Tuning a minibinder against an archaeal elongation factor 1-beta

The surface covered by the binder was a patchwork of loops, strands and the end of a helix, with exposed hydrophobic side chains flanked by acidic ones. It belonged to elongation factor 1-beta from a Candidatus Woesearchaeota archaeon, and the binder was a helical miniprotein of 85 residues. All structures and binding changes here were predicted by a computational model, and none was observed in an experiment.

Target sequence: MGFAVVTLKVMPSSPDTNLEELEIKVKEEITKFAGDGETKTEIKPVAFGLNSLNIIFVMDETKGSPDPVAEIVDKFEEVNSAEISDVRRALG

Starting binder: SRRKRRKAREYQRKLKRLAREMEDPRARRNLRRLIRRIGRILRRGDSRSARKAWLLFSMLYHLVIRNGGDLSDEDAEEMDRLIDQ

The predicted pose of the binder on its target:
Amino acid sequence: MGFAVVTLKVMPSSPDTNLEELEIKVKEEITKFAGDGETKTEIKPVAFGLNSLNIIFVMDETKGSPDPVAEIVDKFEEVNSAEISDVRRALG
Amino acid sequence: SRRKRRKAREYQRKLKRLAREMEDPRARRNLRRLIRRIGRILRRGDSRSARKAWLLFSMLYHLVIRNGGDLSDEDAEEMDRLIDQ
Repeated sequence: MGFAVVTLKVMPSSPDTNLEELEIKVKEEITKFAGDGETKTEIKPVAFGLNSLNIIFVMDETKGSPDPVAEIVDKFEEVNSAEISDVRRALG
Repeated sequence: SRRKRRKAREYQRKLKRLAREMEDPRARRNLRRLIRRIGRILRRGDSRSARKAWLLFSMLYHLVIRNGGDLSDEDAEEMDRLIDQ
């Protein structure tokens, strides 16, 4: 059984979006899909006070594609877009 | 997507309202020009264009609001650069 390291890139809908609250909501969806596991959050500046929220998480490859997580988060009112920006195999 | 186009159009309407109320003629001209440029992106109709337009309109709206209903030449030029990306 192998693991994948997945990066979910989340673009908020506005500079005023509460990133701490959004991070919590996104991590809840990650946990529903991939179960408990390590995550890493990176906040990257874009422009005019807008930041992207990049969350890296680990999932069991047998759970299939991580795309459903991105699709759910993409529908949040406070989210402009969410996509899987990177998937890497991990042996672990 | 249809939701993202709807959100973009909501900001577009808000921005047009701000432009009508803007006192400085130069800022108003710049804002209207930027609204038109982003509107052209939105009219392409595909999902990527809708997301880009929504994001650009949102940034522009909040920029104008933060500046008390105004838009500097410098910020207008930066918006032009973002649109070109």

In the starting model, the binder's first helix set Arg3, Lys4 and Lys7 against the target's Asp74 and Glu77. Its third helix ran from the target's Asn80 to the loop spanning Ser13 to Asp16, and its fourth lay against the target's Phe48. A script chose the mutations, all in the binder, and each mutant was compared with the current lead, initially the starting design.

The first mutant combined K4R in the first helix with W54F, L55R and S58V in the third, and predicted affinity fell. The original residues had touched the target's Asp74, Asn80, Met11 and Ser13, among others. The mutant could not be placed reliably on the target, so no single mutation could be blamed.

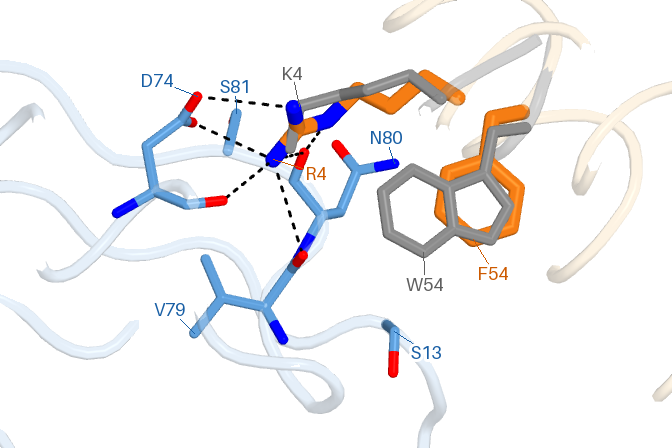
K4R and W54F near the target's Asp74, Val79 and Asn80, with old side chains in gray, new ones in orange and target residues in blue. These views use one predicted model apiece and draw its polar contacts as dashes; the text counts only contacts that most of the models share.

L55Y alone was expected to give a weaker binder. Leu55 had nestled against the target's Met11, Leu50 and Asn80. A rigid aromatic ring may have fitted that spot poorly, although the uncertain model could not confirm it.

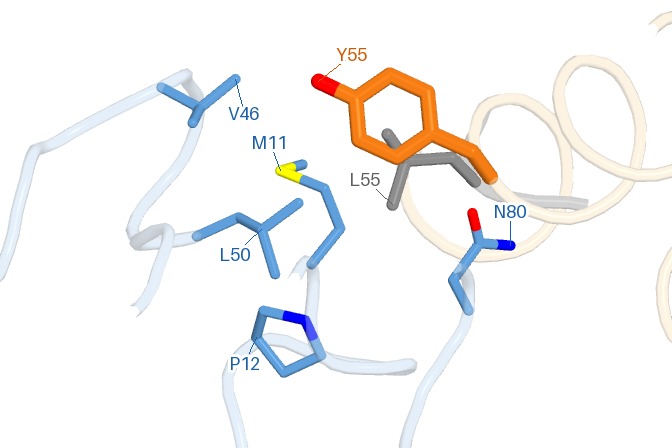
L55Y beside the target's Met11, Leu50 and Asn80.

Together, S47D, S58V and M79F were predicted to strengthen binding, and this mutant became the current lead. In the third helix, Val58 exchanged serine's hydrogen bond to the backbone of the target's Ser13 for packing against Ser14, while position 47 had no lasting contact before or after. In the fourth, Phe79 took over methionine's contact with the target's Phe48, plausibly a good pairing of aromatic rings. The binder's Leu55 lost touch with Met11.

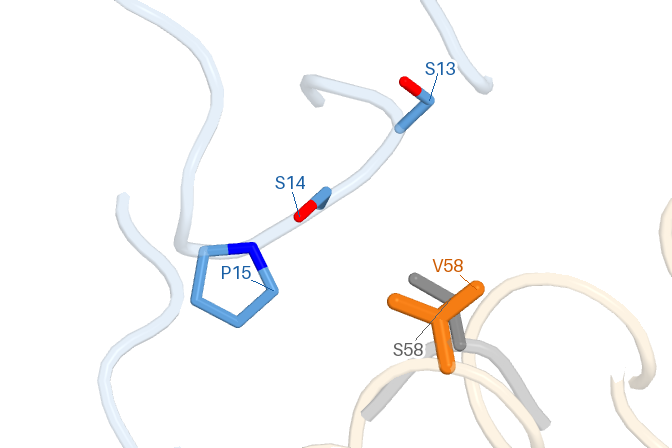
S58V next to the target's Ser13, Ser14 and Pro15.

Predicted affinity rose with R51A, L55Q, H62Y and L63F, all in the third helix, and all were carried forward. His62 had touched only the target's Pro15, whereas the larger Tyr62 lay along Ser14, Pro15 and Asp16 and hydrogen-bonded to that aspartate. Phe63 stayed on the target's Phe48, and Gln55 kept Leu50 but let go of Asn80. Ala51 gave up a salt bridge to the target's Asp74 while retaining its own backbone hydrogen bond to Asn80. The tyrosine's wider coverage was a plausible source of the gain, but it was not tested alone.

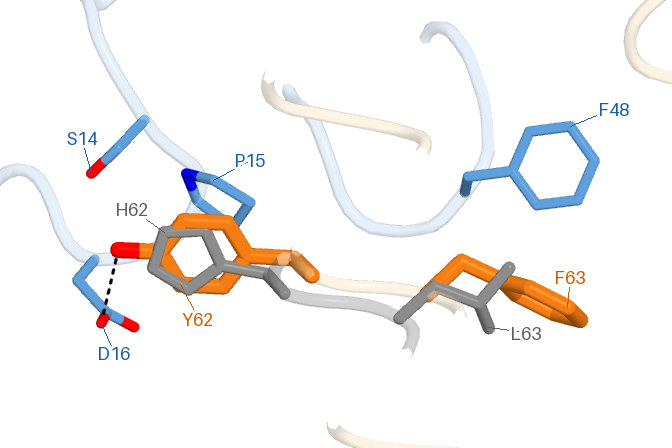
H62Y and L63F with the target's Ser14, Pro15, Asp16 and Phe48.

The pair Y62M and R66F was computed to be strongly unfavorable. It removed both the tyrosine's hydrogen bond and the arginine's salt bridge to the target's Asp16. No dependable binding mode emerged, but two nonpolar side chains would presumably be poor company for that carboxylate.

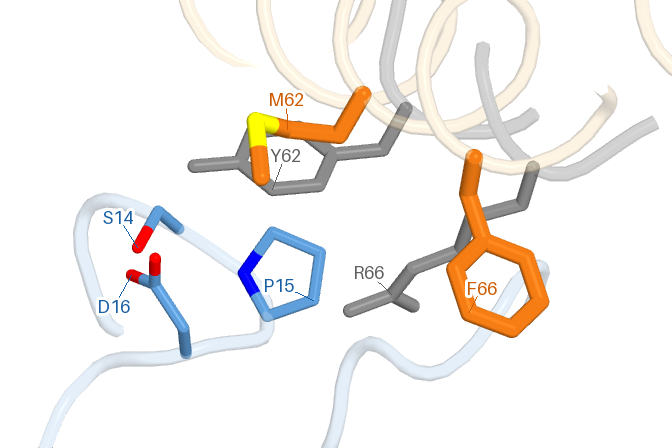
Y62M and R66F by the target's Ser14, Pro15 and Asp16.

With W54F alone, predicted affinity fell sharply. Trp54, in the third helix, had spanned the target's Ser13, Val79 and Asn80, and the smaller ring reached only Asn80. The binder's Met59 also lost the target's Ala47, although Arg66 picked up Pro15. The breadth of the indole appeared to matter.

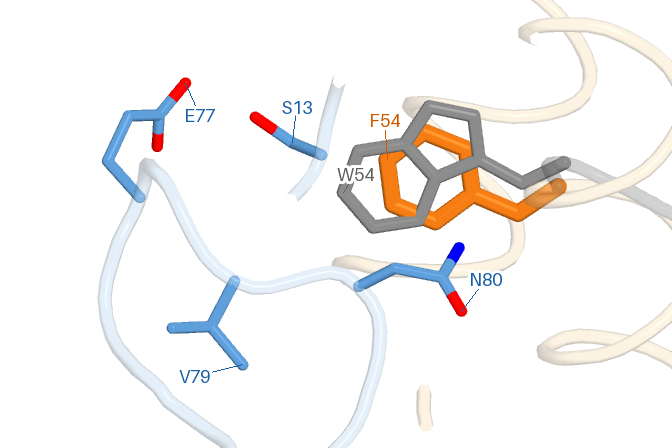
W54F among the target's Ser13, Glu77, Val79 and Asn80.

W54I was expected to make a much weaker binder. Its placement was too uncertain to read contacts from, but the result fitted the same inference: a smaller side chain, aromatic or not, could not cover what tryptophan had.

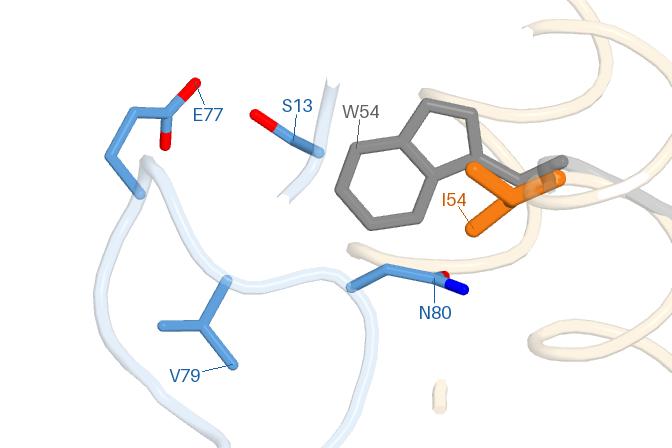
W54I with the target's Ser13, Glu77, Val79 and Asn80.

Combining D47H, A51N and F79V was predicted to weaken binding greatly. The binder's Asp47 had by then come close to the like-charged Asp74 of the target, which histidine only grazed. Asn51 kept the backbone bond to the target's Asn80, and the binder's Val79 still met Phe48. Valine offered less surface than phenylalanine, but the contacts did not explain so large a drop.

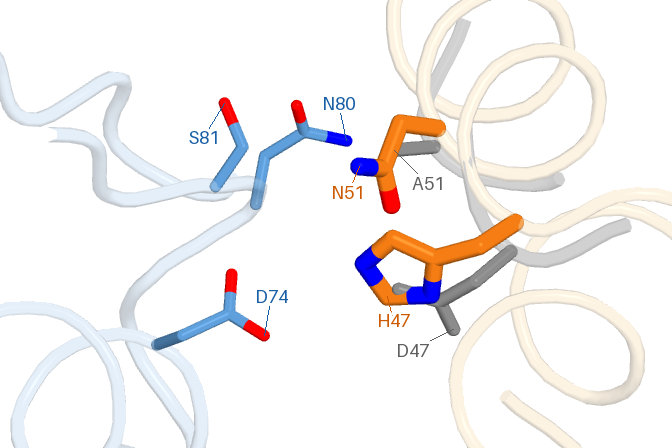
A51N and D47H near the target's Asp74, Asn80 and Ser81.

For K4E, A51D and F79Y, predicted affinity dropped steeply. Lys4 had formed a salt bridge with the target's Asp74, and Ala51 had sat at Asn80. Two new negative charges near that aspartate probably repelled it, though the model was unreliable and the added tyrosine hydroxyl could also have contributed.

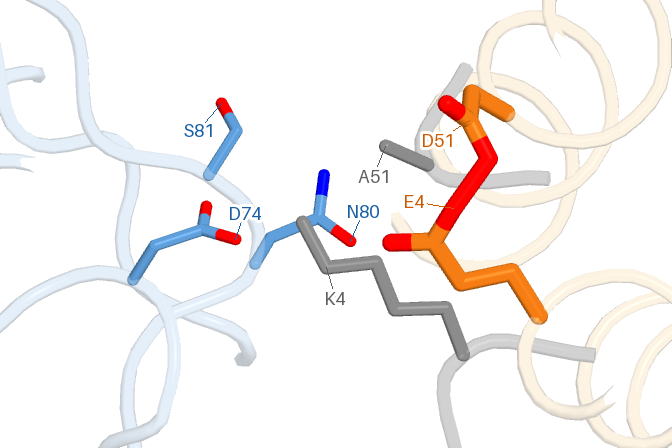
K4E and A51D facing the target's Asp74, Asn80 and Ser81.

The mutant carrying D47S, F63M and R66K was computed to be unfavorable. Met63 still rested on the target's Phe48, and Ser47 removed the like-charge pairing with Asp74. Lys66, however, did not keep arginine's salt bridge to the target's Asp16, suggesting that positive charge needed the right reach and shape too.

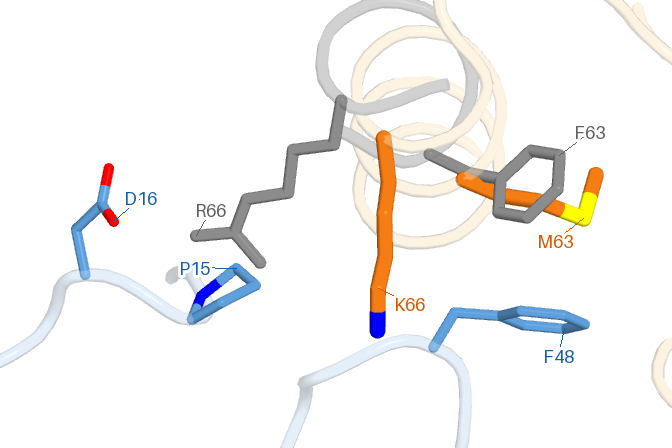
F63M and R66K with the target's Pro15, Asp16 and Phe48.

K4T, V58A, F63N and R66H together were expected to produce a far weaker binder. They replaced the salt-bridge partners of the target's Asp74 and Asp16 and shrank the side chains on Ser14 and Phe48. With no trustworthy model, these likely costs could not be separated.

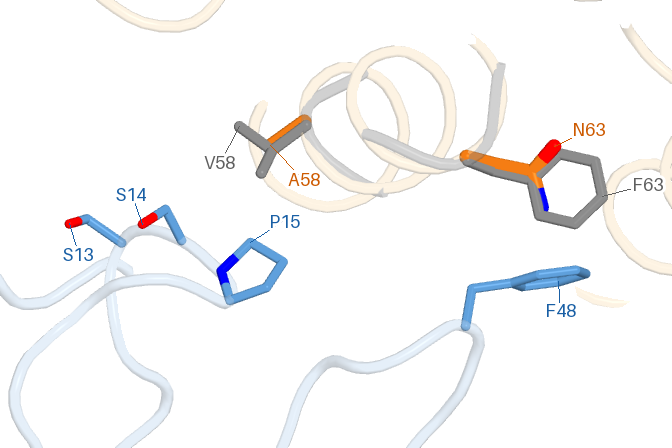
V58A and F63N, overlaid on the earlier design's pose, near the target's Ser13, Ser14, Pro15 and Phe48.

S72P was predicted to strengthen binding and joined the current lead. Neither serine nor proline made a persistent target contact from this position, in the loop between the binder's third and fourth helices. Proline restricts the backbone and may have steadied the loop, but the contacts offered no explanation.

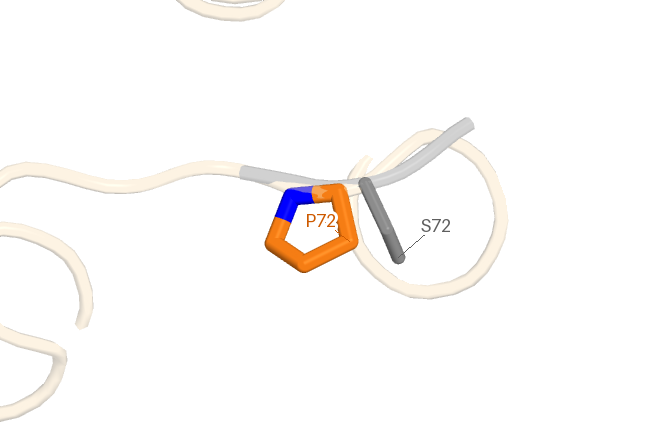
S72P, with no target residue close enough to be drawn.

Predicted affinity fell a long way with R3T, A51M, V58I and F79Y. Arg3 had hydrogen-bonded to the backbone of the target's Asp74, Phe76 and Val79, a reach threonine would be unlikely to match. The other mutations added bulk at the target's Asn80, Ser14 and Phe48. The binder's position was uncertain, leaving the cause open.

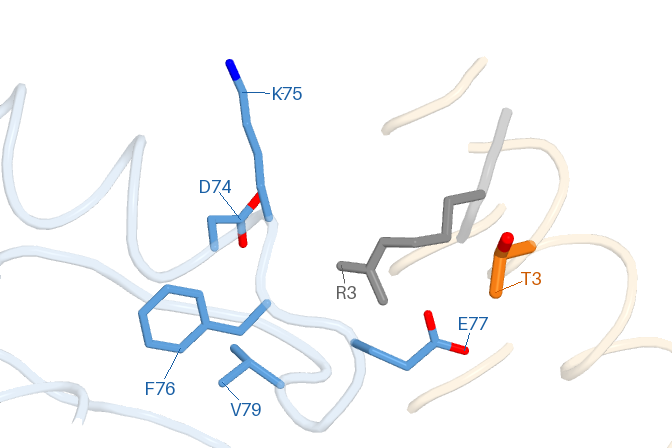
R3T beside the target's stretch from Asp74 to Val79.

K4R with F79I was computed to be unfavorable. Arg4 preserved the salt bridge to the target's Asp74 and the hydrogen bond to Asn80. Ile79 still touched the target's Phe48, but the nearby binder residue Leu82 lost the target's Ala47. Poorer packing along the fourth helix seemed the likelier cause, though neither mutation was isolated.

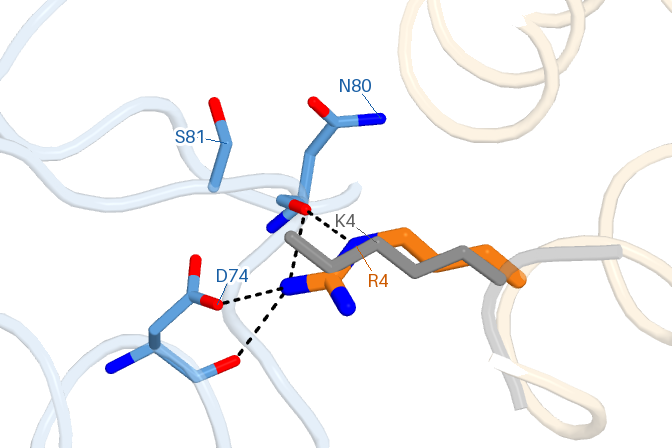
K4R with the target's Asp74, Asn80 and Ser81.

Q55R and F63H gave what was expected to be a stronger binder, which became the current lead. Gln55 had touched only the target's Leu50, while Arg55 lay against Met11, Leu50 and Asn80 and hydrogen-bonded to the asparagine. Its long, flexible chain and polar tip seemed to suit this mixed patch, despite its presence in the first mutant. His63 kept a ring on the target's Phe48, though the binder's Met59 lost contact there. The gain belonged to the pair.

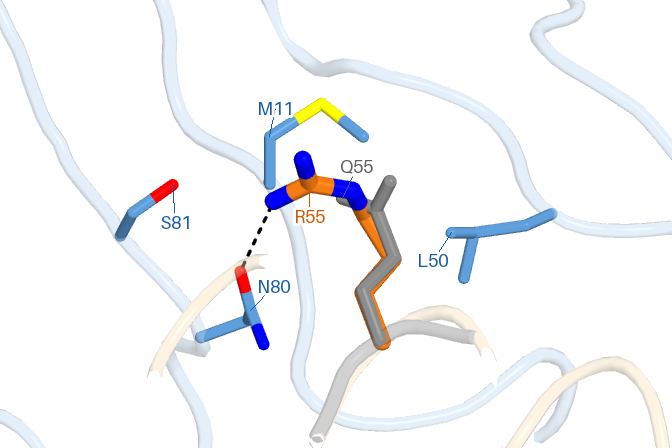
Q55R among the target's Met11, Leu50, Asn80 and Ser81.

R66Y was predicted to weaken binding. The salt bridge from the third helix to the target's Asp16 gave way to a glancing touch from an uncharged ring, suggesting that the charge pairing had been useful.

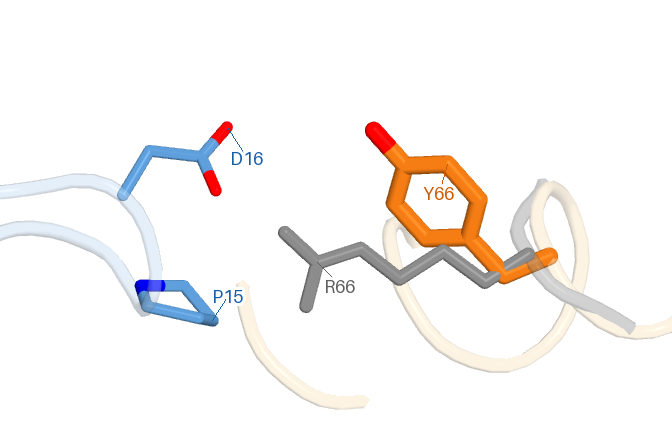
R66Y near the target's Pro15 and Asp16.

The best design overall therefore carried S47D, R51A, L55R, S58V, H62Y, L63H, S72P and M79F relative to the start. Its predicted affinity was far higher, and its interface was modelled with confidence.

Final binder: SRRKRRKAREYQRKLKRLAREMEDPRARRNLRRLIRRIGRILRRGDDRSAAKAWRLFVMLYYHVIRNGGDLPDEDAEEFDRLIDQ

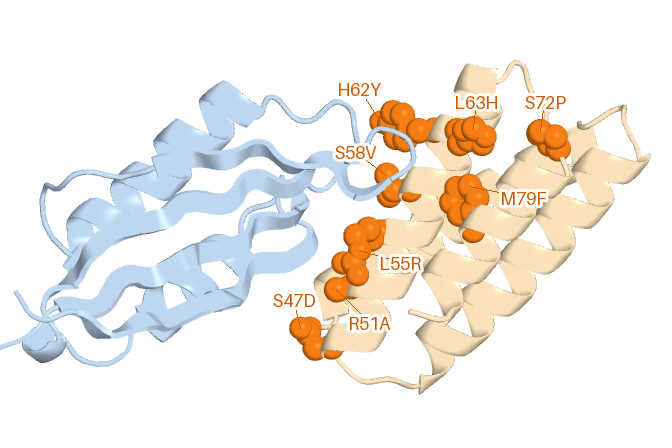
The final complex, with the target in pale blue, the binder in pale orange and side chains that differ from the start as orange spheres.

Against this target, the predictions favored a hydrophobic center with positive charges at the edges. The clearest preferences, from single mutations, were for the binder's Trp54 across the target's Ser13, Val79 and Asn80, Arg66 at the target's Asp16, and proline at binder loop position 72. Combined mutations pointed less firmly to basic residues at positions 3 and 4 near the target's Asp74, a small residue at 51, a flexible arginine at 55, valine at 58, tyrosine at 62 along the Ser14 to Asp16 loop, and rings at 63 and 79 against the target's Phe48. The predictions disfavored shrinking Trp54, putting tyrosine at 55, leaving the target's Asp16 without a charged partner, and making positions 4 and 51 acidic together.